# Mutations in a nanobody designed against a bacterial bAvd-like domain-containing protein

Target, a bAvd-like domain-containing protein: MSLDKLQVYTKTSDYMCWLFPITTAFPKAQRFVLAQRIENTVLSIIECIIESNASRQKVPLIRQALTKLEVLQVLMRFAKDQRFVSLKQYEISSQRLAEIGRLLGGWMRQARQHESRSNPHAQSKPLGGQFGNPG

Starting nanobody, numbered sequentially along the chain: QVQLQESGGGLVQPGGSLRLSCAASGSISDILVTGWYRQPPGKQREWVATISSGGTTHYADSVKGRFAISRDNAKNTVYLQMNDLKPEDTAVYYCNAFSLRQRSWGQGTQVTVSS

This is the structural model for those sequences.
């Protein structure tokens, strides 16, 4: 599927466009390390999405993206606690990440159903007819 | 590595227009987000506008309706059209790009709006 038609990709890309100006404004010192970690975590999620879109074995990659999303939520909470992001920015981030999480979860359920259909049980070994393909 | 070079800065009267260009070289296919930032004299660098690889744009409130970011993928170039310029827009303007591997900055181009 084209990345531009994959909703989880477009929503994550839009989140990145919204977030990165904010993290760029973090102070340089110790707090700059947090901004870099946040940015790299978002980029890792994008990488998992791109790789999953190109893979026949999607479930492990989507699960990895979900794990990185949880890390990102923790990092954004730290940024709010340190006042590098405002409470309003943190609320917007949480809403957008929740949406991305729901999209990843739905995609993983779809991928698991497809993998189950691609791996038929032993009971399907006879050709029940010329067109007895699992479906 | 992605290298960025800005151009199009200069001296302009209030109410005038300029178009900044940011040409990218190197491994451009990995660029996910590009944007413009500016540093006014004696102030911190501040965000101006961003554009995603999919074409979604965002603007700082101070420039909404006056500035427009766009990109030309064939030329590997991002533009900032700046209209109705004000003395407060005087700054060094920097291009920035995020790829999967790293963040890159240009050297900056000076924009001066003289009253």
């Amino acid at each position: 599927m084209s990345l531009d038609k994959l909703q989880v990709y477009t929503k994550t890309s839009d989140y990145m466009c919204w977030l990165f100006p904010i993290t760029t404004a973090f102070p340089k010192a110790q707090r700059f390390v947090l901004a870099q970690r946040i940015e790299n975590t978002v980029l890792s999620i994008i990488e998992c999405i791109i790789e999953s879109n190109a893979s026949r074995q999607k479930v492990p990659l989507i699960r990895q993206a979900l794990t990185k999303l949880e890390v990102l939520q923790v990092l954004m909470r730290f940024a709010k606690d340190q006042r590098f992001v405002s409470l309003k920015q943190y609320e917007i981030s949480s809403q957008r990440l929740a949406e991305i999480g729901r999209l990843l979860g739905g995609w993983m359920r779809q991928a698991r159903q497809h993998e189950s259909r691609s791996n038929p049980h032993a009971q399907s070994k006879p050709l029940g007819g010329q067109f007895g393909n699992p479906g | 590595q992605v290298q960025l070079q800005e151009s199009g800065g200069g001296l302009v009267q209030p109410g005038g227009s300029l178009r900044l260009s940011c040409a990218a070289s190197g491994s451009i296919s990995d660029i996910l987000v590009t944007g413009w930032y500016r540093q006014p004299p004696g102030k911190q660098r501040e965000w101006v506008a961003t554009i995603s690889s999919g074409g979604t744009t965002h603007y700082a409130d101070s420039v909404k309706g006056r500035f427009a970011i766009s990109r030309d993928n064939a030329k590997n170039t991002v533009y900032l059209q700046m209209n109705d310029l004000k003395p407060e827009d005087t700054a060094v303007y920097y291009c920035n790009a995020f790829s999967l591997r790293q963040r890159s900055w240009g050297q900056g181009t000076q924009v001066t709006v003289s009253s």

All structures and outcomes below were computed rather than measured.

## 1. Tyrosine in place of Ser52

With tyrosine in place of Ser52, the binder's affinity probably sank below that of the running best, here the starting design. The serine, in CDR2, had rested against the target's Cys17, whereas the mutant could not be placed reliably on the target. The space may have been too tight for an aromatic ring.

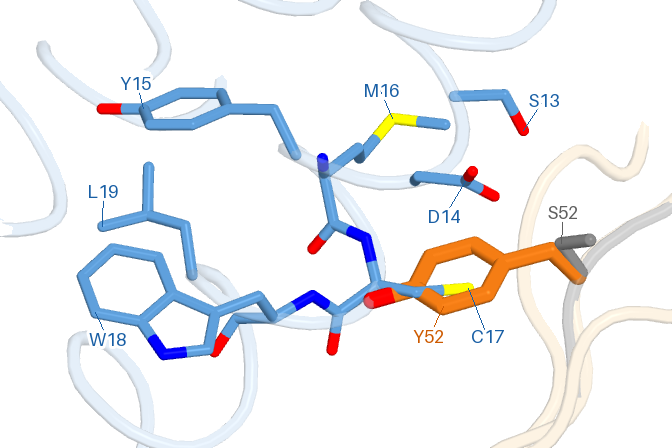
Tyrosine in place of Ser52, laid onto the earlier design's pose near the target's Asp14, Cys17 and Trp18, with the old side chain gray, the new one orange and target residues blue. The close-ups each come from a single predicted structure, whose polar contacts are dashed; a bond that most other predictions lack is treated as absent in the text.

## 2. Alanine in place of Leu32

With alanine introduced in place of Leu32, predicted affinity fell. This CDR1 leucine had lain against the target's Met16 and Ile46. No dependable binding geometry emerged for the mutant, perhaps because a methyl group could not reach those nonpolar side chains.

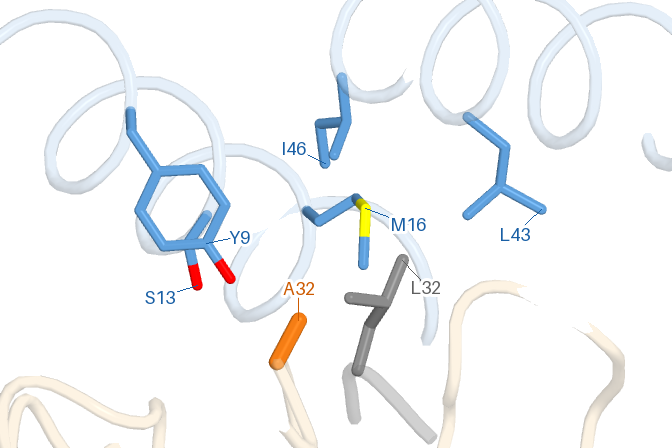
Alanine in place of Leu32, near the target's Met16, Leu43 and Ile46.

## 3. Serine in place of Leu32

Carrying serine in place of Leu32, the binder was predicted to underperform the running best. Its position on the target was again uncertain. Short and polar, serine was presumably a poor substitute beside the target's Met16 and Ile46.

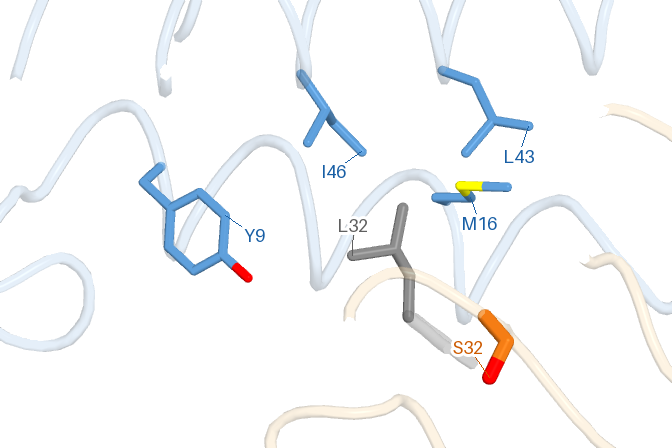
Serine in place of Leu32, near the target's Met16, Leu43 and Ile46.

## 4. Leucine in place of Gly54

Leucine in place of Gly54 was a large predicted gain for binding. The CDR2 glycine had made no lasting contact, but leucine settled against the target's Asp4, Tyr9 and Thr10, probably burying surface that had gone unused. The binder's Thr50 also met the target's Cys17, while its Leu32 and Arg103 stopped packing against Ile46 and Thr24, respectively. This mutant became the running best.

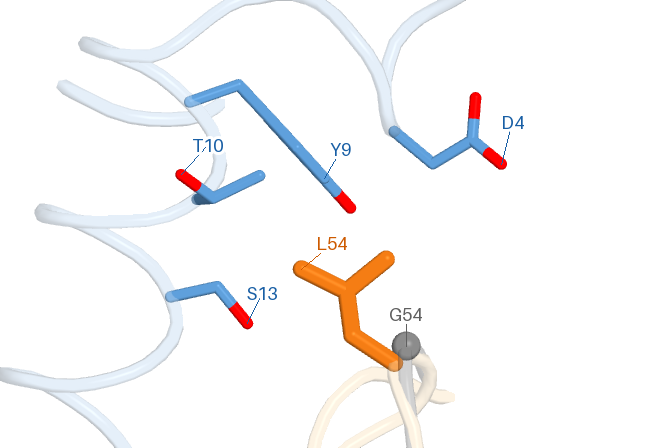
Leucine in place of Gly54, with the target's Asp4, Tyr9, Thr10 and Ser13.

## 5. Serine in place of Thr56

With serine in place of Thr56, affinity probably stayed level with the running best. The CDR2 threonine had hydrogen-bonded to the target's Asp14, which serine only grazed, suggesting that the bond contributed little. Threonine was retained.

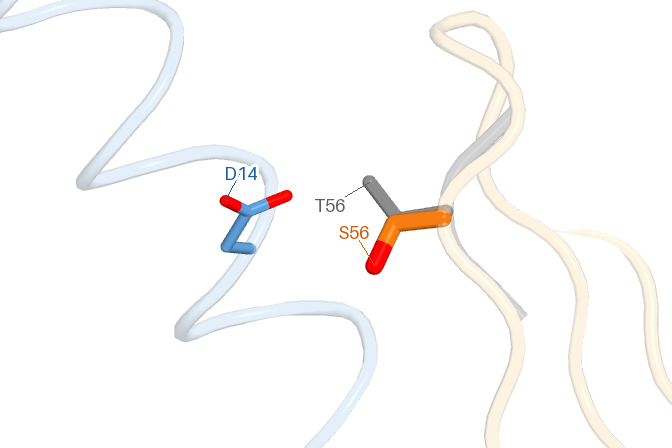
Serine in place of Thr56, beside the target's Asp14.

## 6. Arginine in place of Leu100

When arginine was introduced in place of Leu100, predicted affinity fell sharply. In the running best, this CDR3 leucine lay against the target's Ile46 and Glu47. Arginine formed a salt bridge with Glu47 but left Ile46, and the binder's Ser52 lost the target's Cys17. The charge pair apparently could not compensate for the lost packing.

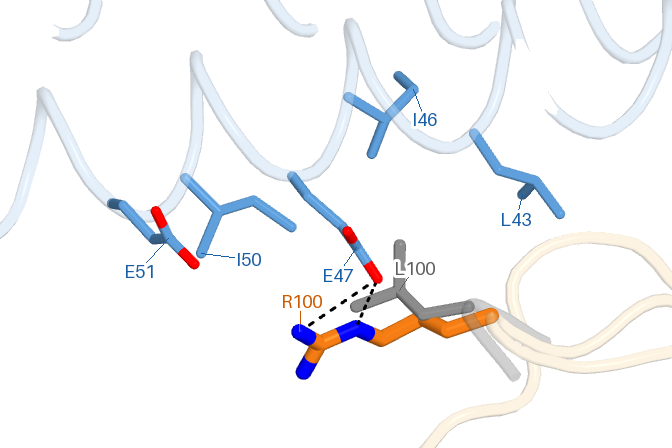
Arginine in place of Leu100, near the target's Ile46, Glu47 and Glu51.

## 7. Threonine in place of Leu32

With threonine in place of Leu32, the binder was predicted to underperform the running best by a wide margin. Leucine's contact with the target's Met16 vanished, and the shorter threonine found no stable partner. New contacts arose with the target's Thr24 and Asn40, but the binder's Thr50, Thr56 and Leu100 each lost an interaction, suggesting that Leu32 helped seat the wider interface.

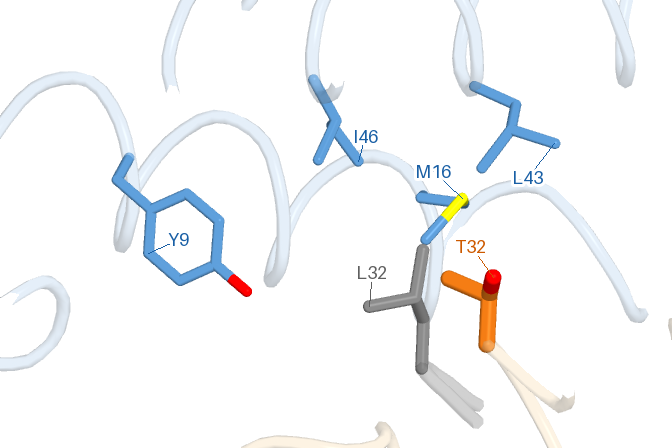
Threonine in place of Leu32, near the target's Met16, Leu43 and Ile46.

## 8. Phenylalanine in place of Leu32

Phenylalanine in place of Leu32 was a large predicted loss for binding. The ring lay against the target's Leu43 and Ile46 instead of Met16. Elsewhere, the binder picked up contacts with the target's Trp18, Phe20 and Met16, while its Thr50 left Cys17. Since smaller residues had also fared worse, the site seemed to need leucine's size and shape as well as its hydrophobicity.

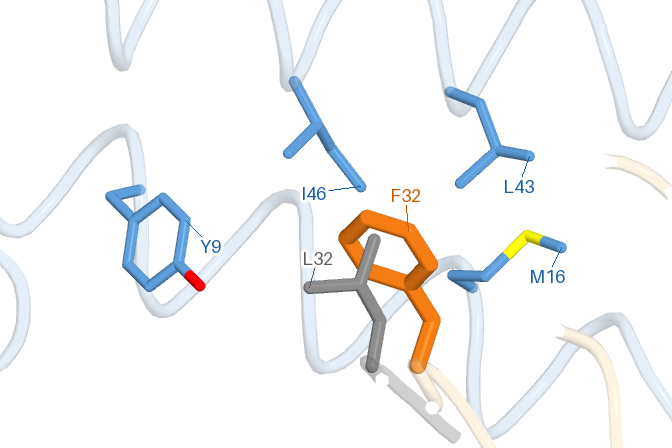
Phenylalanine in place of Leu32, with the target's Met16, Leu43 and Ile46.

## 9. Methionine in place of Leu100

With methionine in place of Leu100, affinity probably dropped below the running best. Methionine kept leucine's contacts with the target's Ile46 and Glu47 and extended to Ile50, although the binder's Thr50 lost the target's Cys17. These contacts did not clearly explain the decline; a flexible chain may have cost more to hold in place.

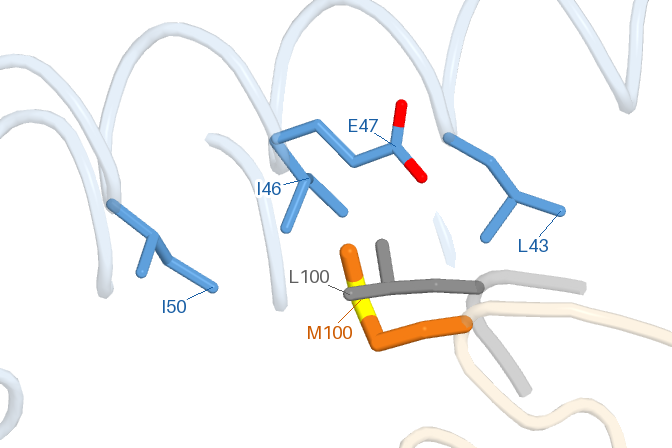
Methionine in place of Leu100, with the target's Ile46, Glu47 and Ile50.

## 10. Histidine in place of Leu100

Once histidine was introduced in place of Leu100, predicted affinity fell. The polar ring held neither of leucine's target partners, Ile46 and Glu47. Other contacts shifted, with the binder's Leu54 trading the target's Asp4 for Ser13 and its Thr50 leaving Cys17. Compact, branched leucine appeared to fit better than any replacement tried.

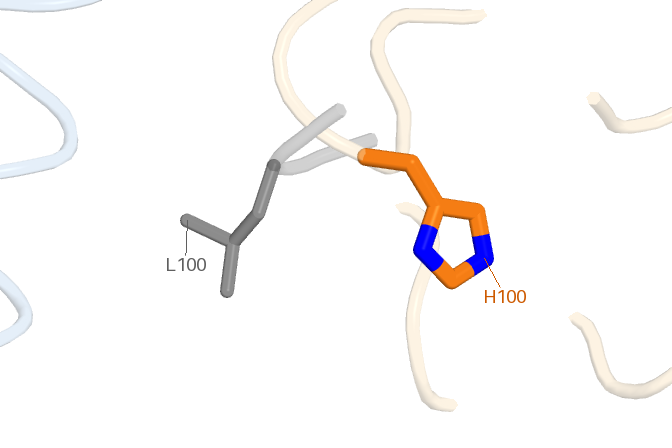
Histidine in place of Leu100, with the old binder laid onto the new pose and no target residue near enough to be drawn.

## 11. Tyrosine in place of His58

Bearing tyrosine in place of His58, the binder was predicted to outperform the running best. The CDR2 histidine had touched the target's Cys17; tyrosine kept that contact, packed against Trp18 and hydrogen-bonded to Arg96. Its longer, hydroxyl-tipped ring probably made that reach possible. The binder's Thr50 also exchanged packing on the target's Cys17 for a hydrogen bond to that residue's backbone and contact with Pro21. The mutation was carried forward alongside Leu54.

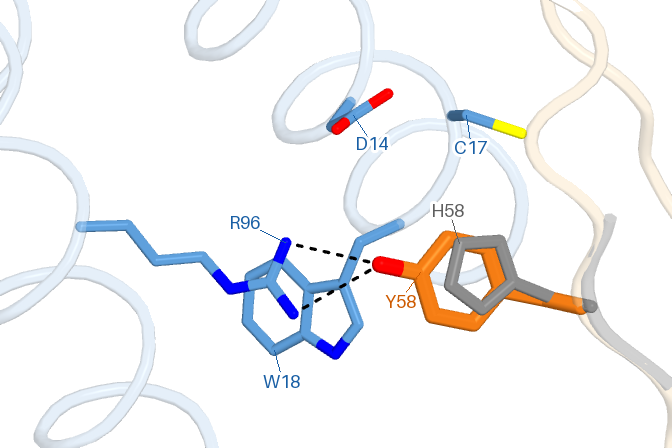
Tyrosine in place of His58, with the target's Asp14, Cys17, Trp18 and Arg96.

## 12. Leucine in place of Phe98

Leucine in place of Phe98 was a major predicted loss for binding. The CDR3 phenylalanine had lain against the target's Phe20 and Glu39. Leucine kept Phe20 but exchanged Glu39 for Met16. The binder's Leu32 lost that same methionine, and its Thr50 lost the backbone hydrogen bond and the target's Pro21. Despite some new contacts elsewhere, a flat ring seemed necessary to preserve the arrangement.

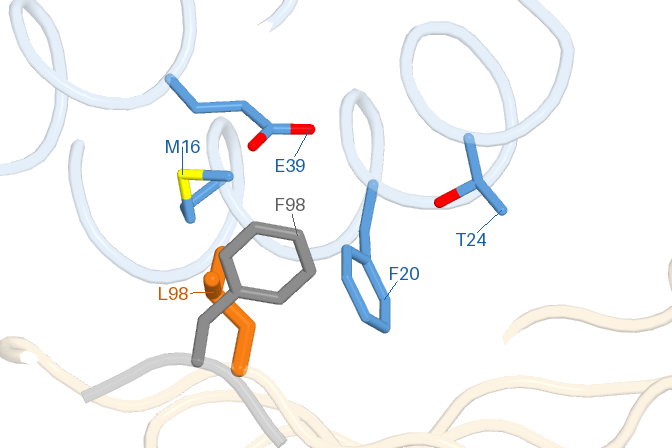
Leucine in place of Phe98, near the target's Met16, Phe20 and Glu39.

## 13. Tyrosine in place of Phe98

With tyrosine in place of Phe98, affinity probably remained level with the running best. The ring still lay against the target's Phe20 and Glu39, and the hydroxyl added hydrogen bonds to Thr24 and Glu39. However, the binder's Arg103 lost its own bond to Thr24, so the changes may have cancelled. Phenylalanine was kept.

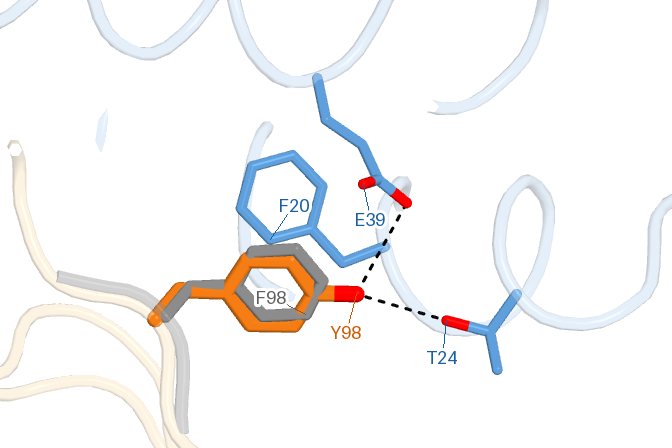
Tyrosine in place of Phe98, with the target's Phe20, Thr24 and Glu39.

## 14. Isoleucine in place of Thr50

With isoleucine introduced in place of Thr50, predicted affinity fell steeply. The CDR2 threonine had hydrogen-bonded to the backbone of the target's Cys17 and touched Pro21, whereas the mutant yielded no trustworthy complex. The missing hydroxyl, the added bulk or both could have been responsible.

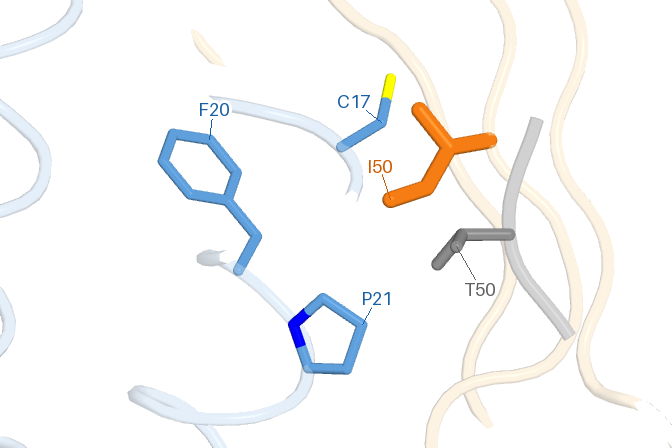
Isoleucine in place of Thr50, near the target's Cys17, Phe20 and Pro21.

## 15. Aspartate in place of Ser53

With aspartate in place of Ser53, the binder was predicted to outperform the running best. This CDR2 serine had by then only brushed the target's Tyr9 and Ser13. Aspartate hydrogen-bonded to both and packed against Tyr9, its carboxylate plausibly suiting their hydroxyl groups. Meanwhile, the binder's Tyr58 took over from Thr56 in engaging the target's Asp14. The mutant became the running best, retaining Leu54 and Tyr58.

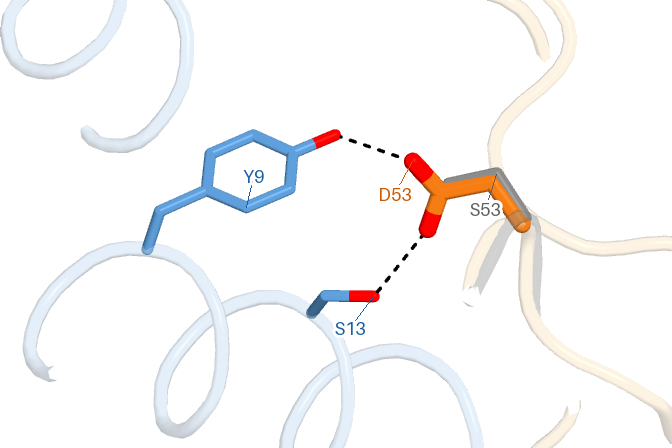
Aspartate in place of Ser53, with the target's Tyr9 and Ser13.

## 16. Leucine in place of Phe98

Leucine in place of Phe98, now combined with Asp53, was again a large predicted loss for binding. It touched the target's Met16, Phe20 and Leu43 but gave up Glu39. The binder's Thr50 once more lost its backbone bond and the target's Pro21, and its Asp53 stopped packing against Tyr9. Added contacts with the target's Phe20 apparently could not replace the aromatic ring.

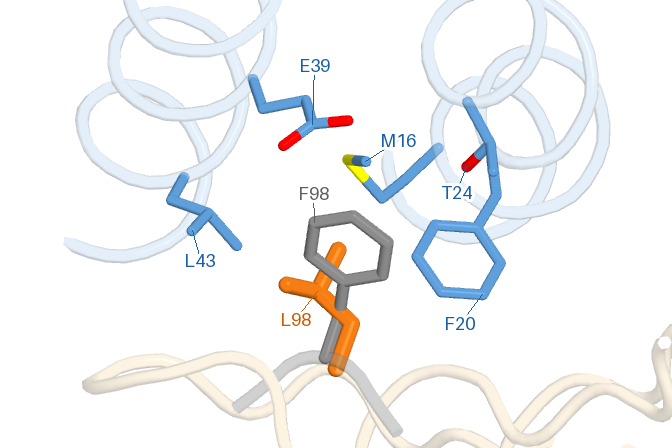
Leucine in place of Phe98, with the target's Met16, Phe20, Glu39 and Leu43.

## What the predictions favor

The best design carried Asp53, Leu54 and Tyr58, all in CDR2. Its interface was modelled with confidence, and it was predicted to bind far better than the starting nanobody.

Final sequence: QVQLQESGGGLVQPGGSLRLSCAASGSISDILVTGWYRQPPGKQREWVATISDLGTTYYADSVKGRFAISRDNAKNTVYLQMNDLKPEDTAVYYCNAFSLRQRSWGQGTQVTVSS

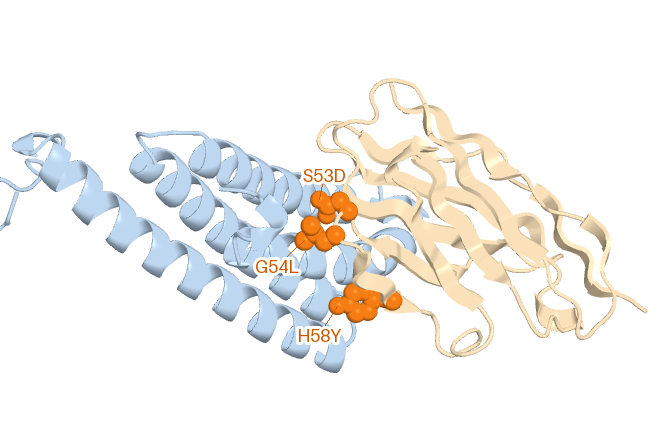
The final complex, with the target pale blue, the binder pale orange and side chains differing from the start shown as orange spheres.

Against this helical surface, the predictions favored a CDR2 with aspartate at 53 for the target's Tyr9 and Ser13, leucine at 54 over Tyr9 and Thr10, and tyrosine at 58 reaching Asp14, Trp18 and Arg96. Beside the target's Cys17, they favored the binder's small, polar Thr50 and Ser52. Leucine was preferred at binder positions 32 and 100, facing the target's Met16 and Glu47, and an aromatic ring at 98, against Phe20 and Glu39. The binder's Val33, Tyr37, Trp47, Arg101, Arg103 and Trp105 also made contacts but were never varied.

The predictions argued against enlarging binder positions 50 or 52, replacing Leu32 or Leu100, or removing the ring at 98. An added salt bridge or hydrogen bond did not by itself improve predicted binding when existing contacts were given up with it.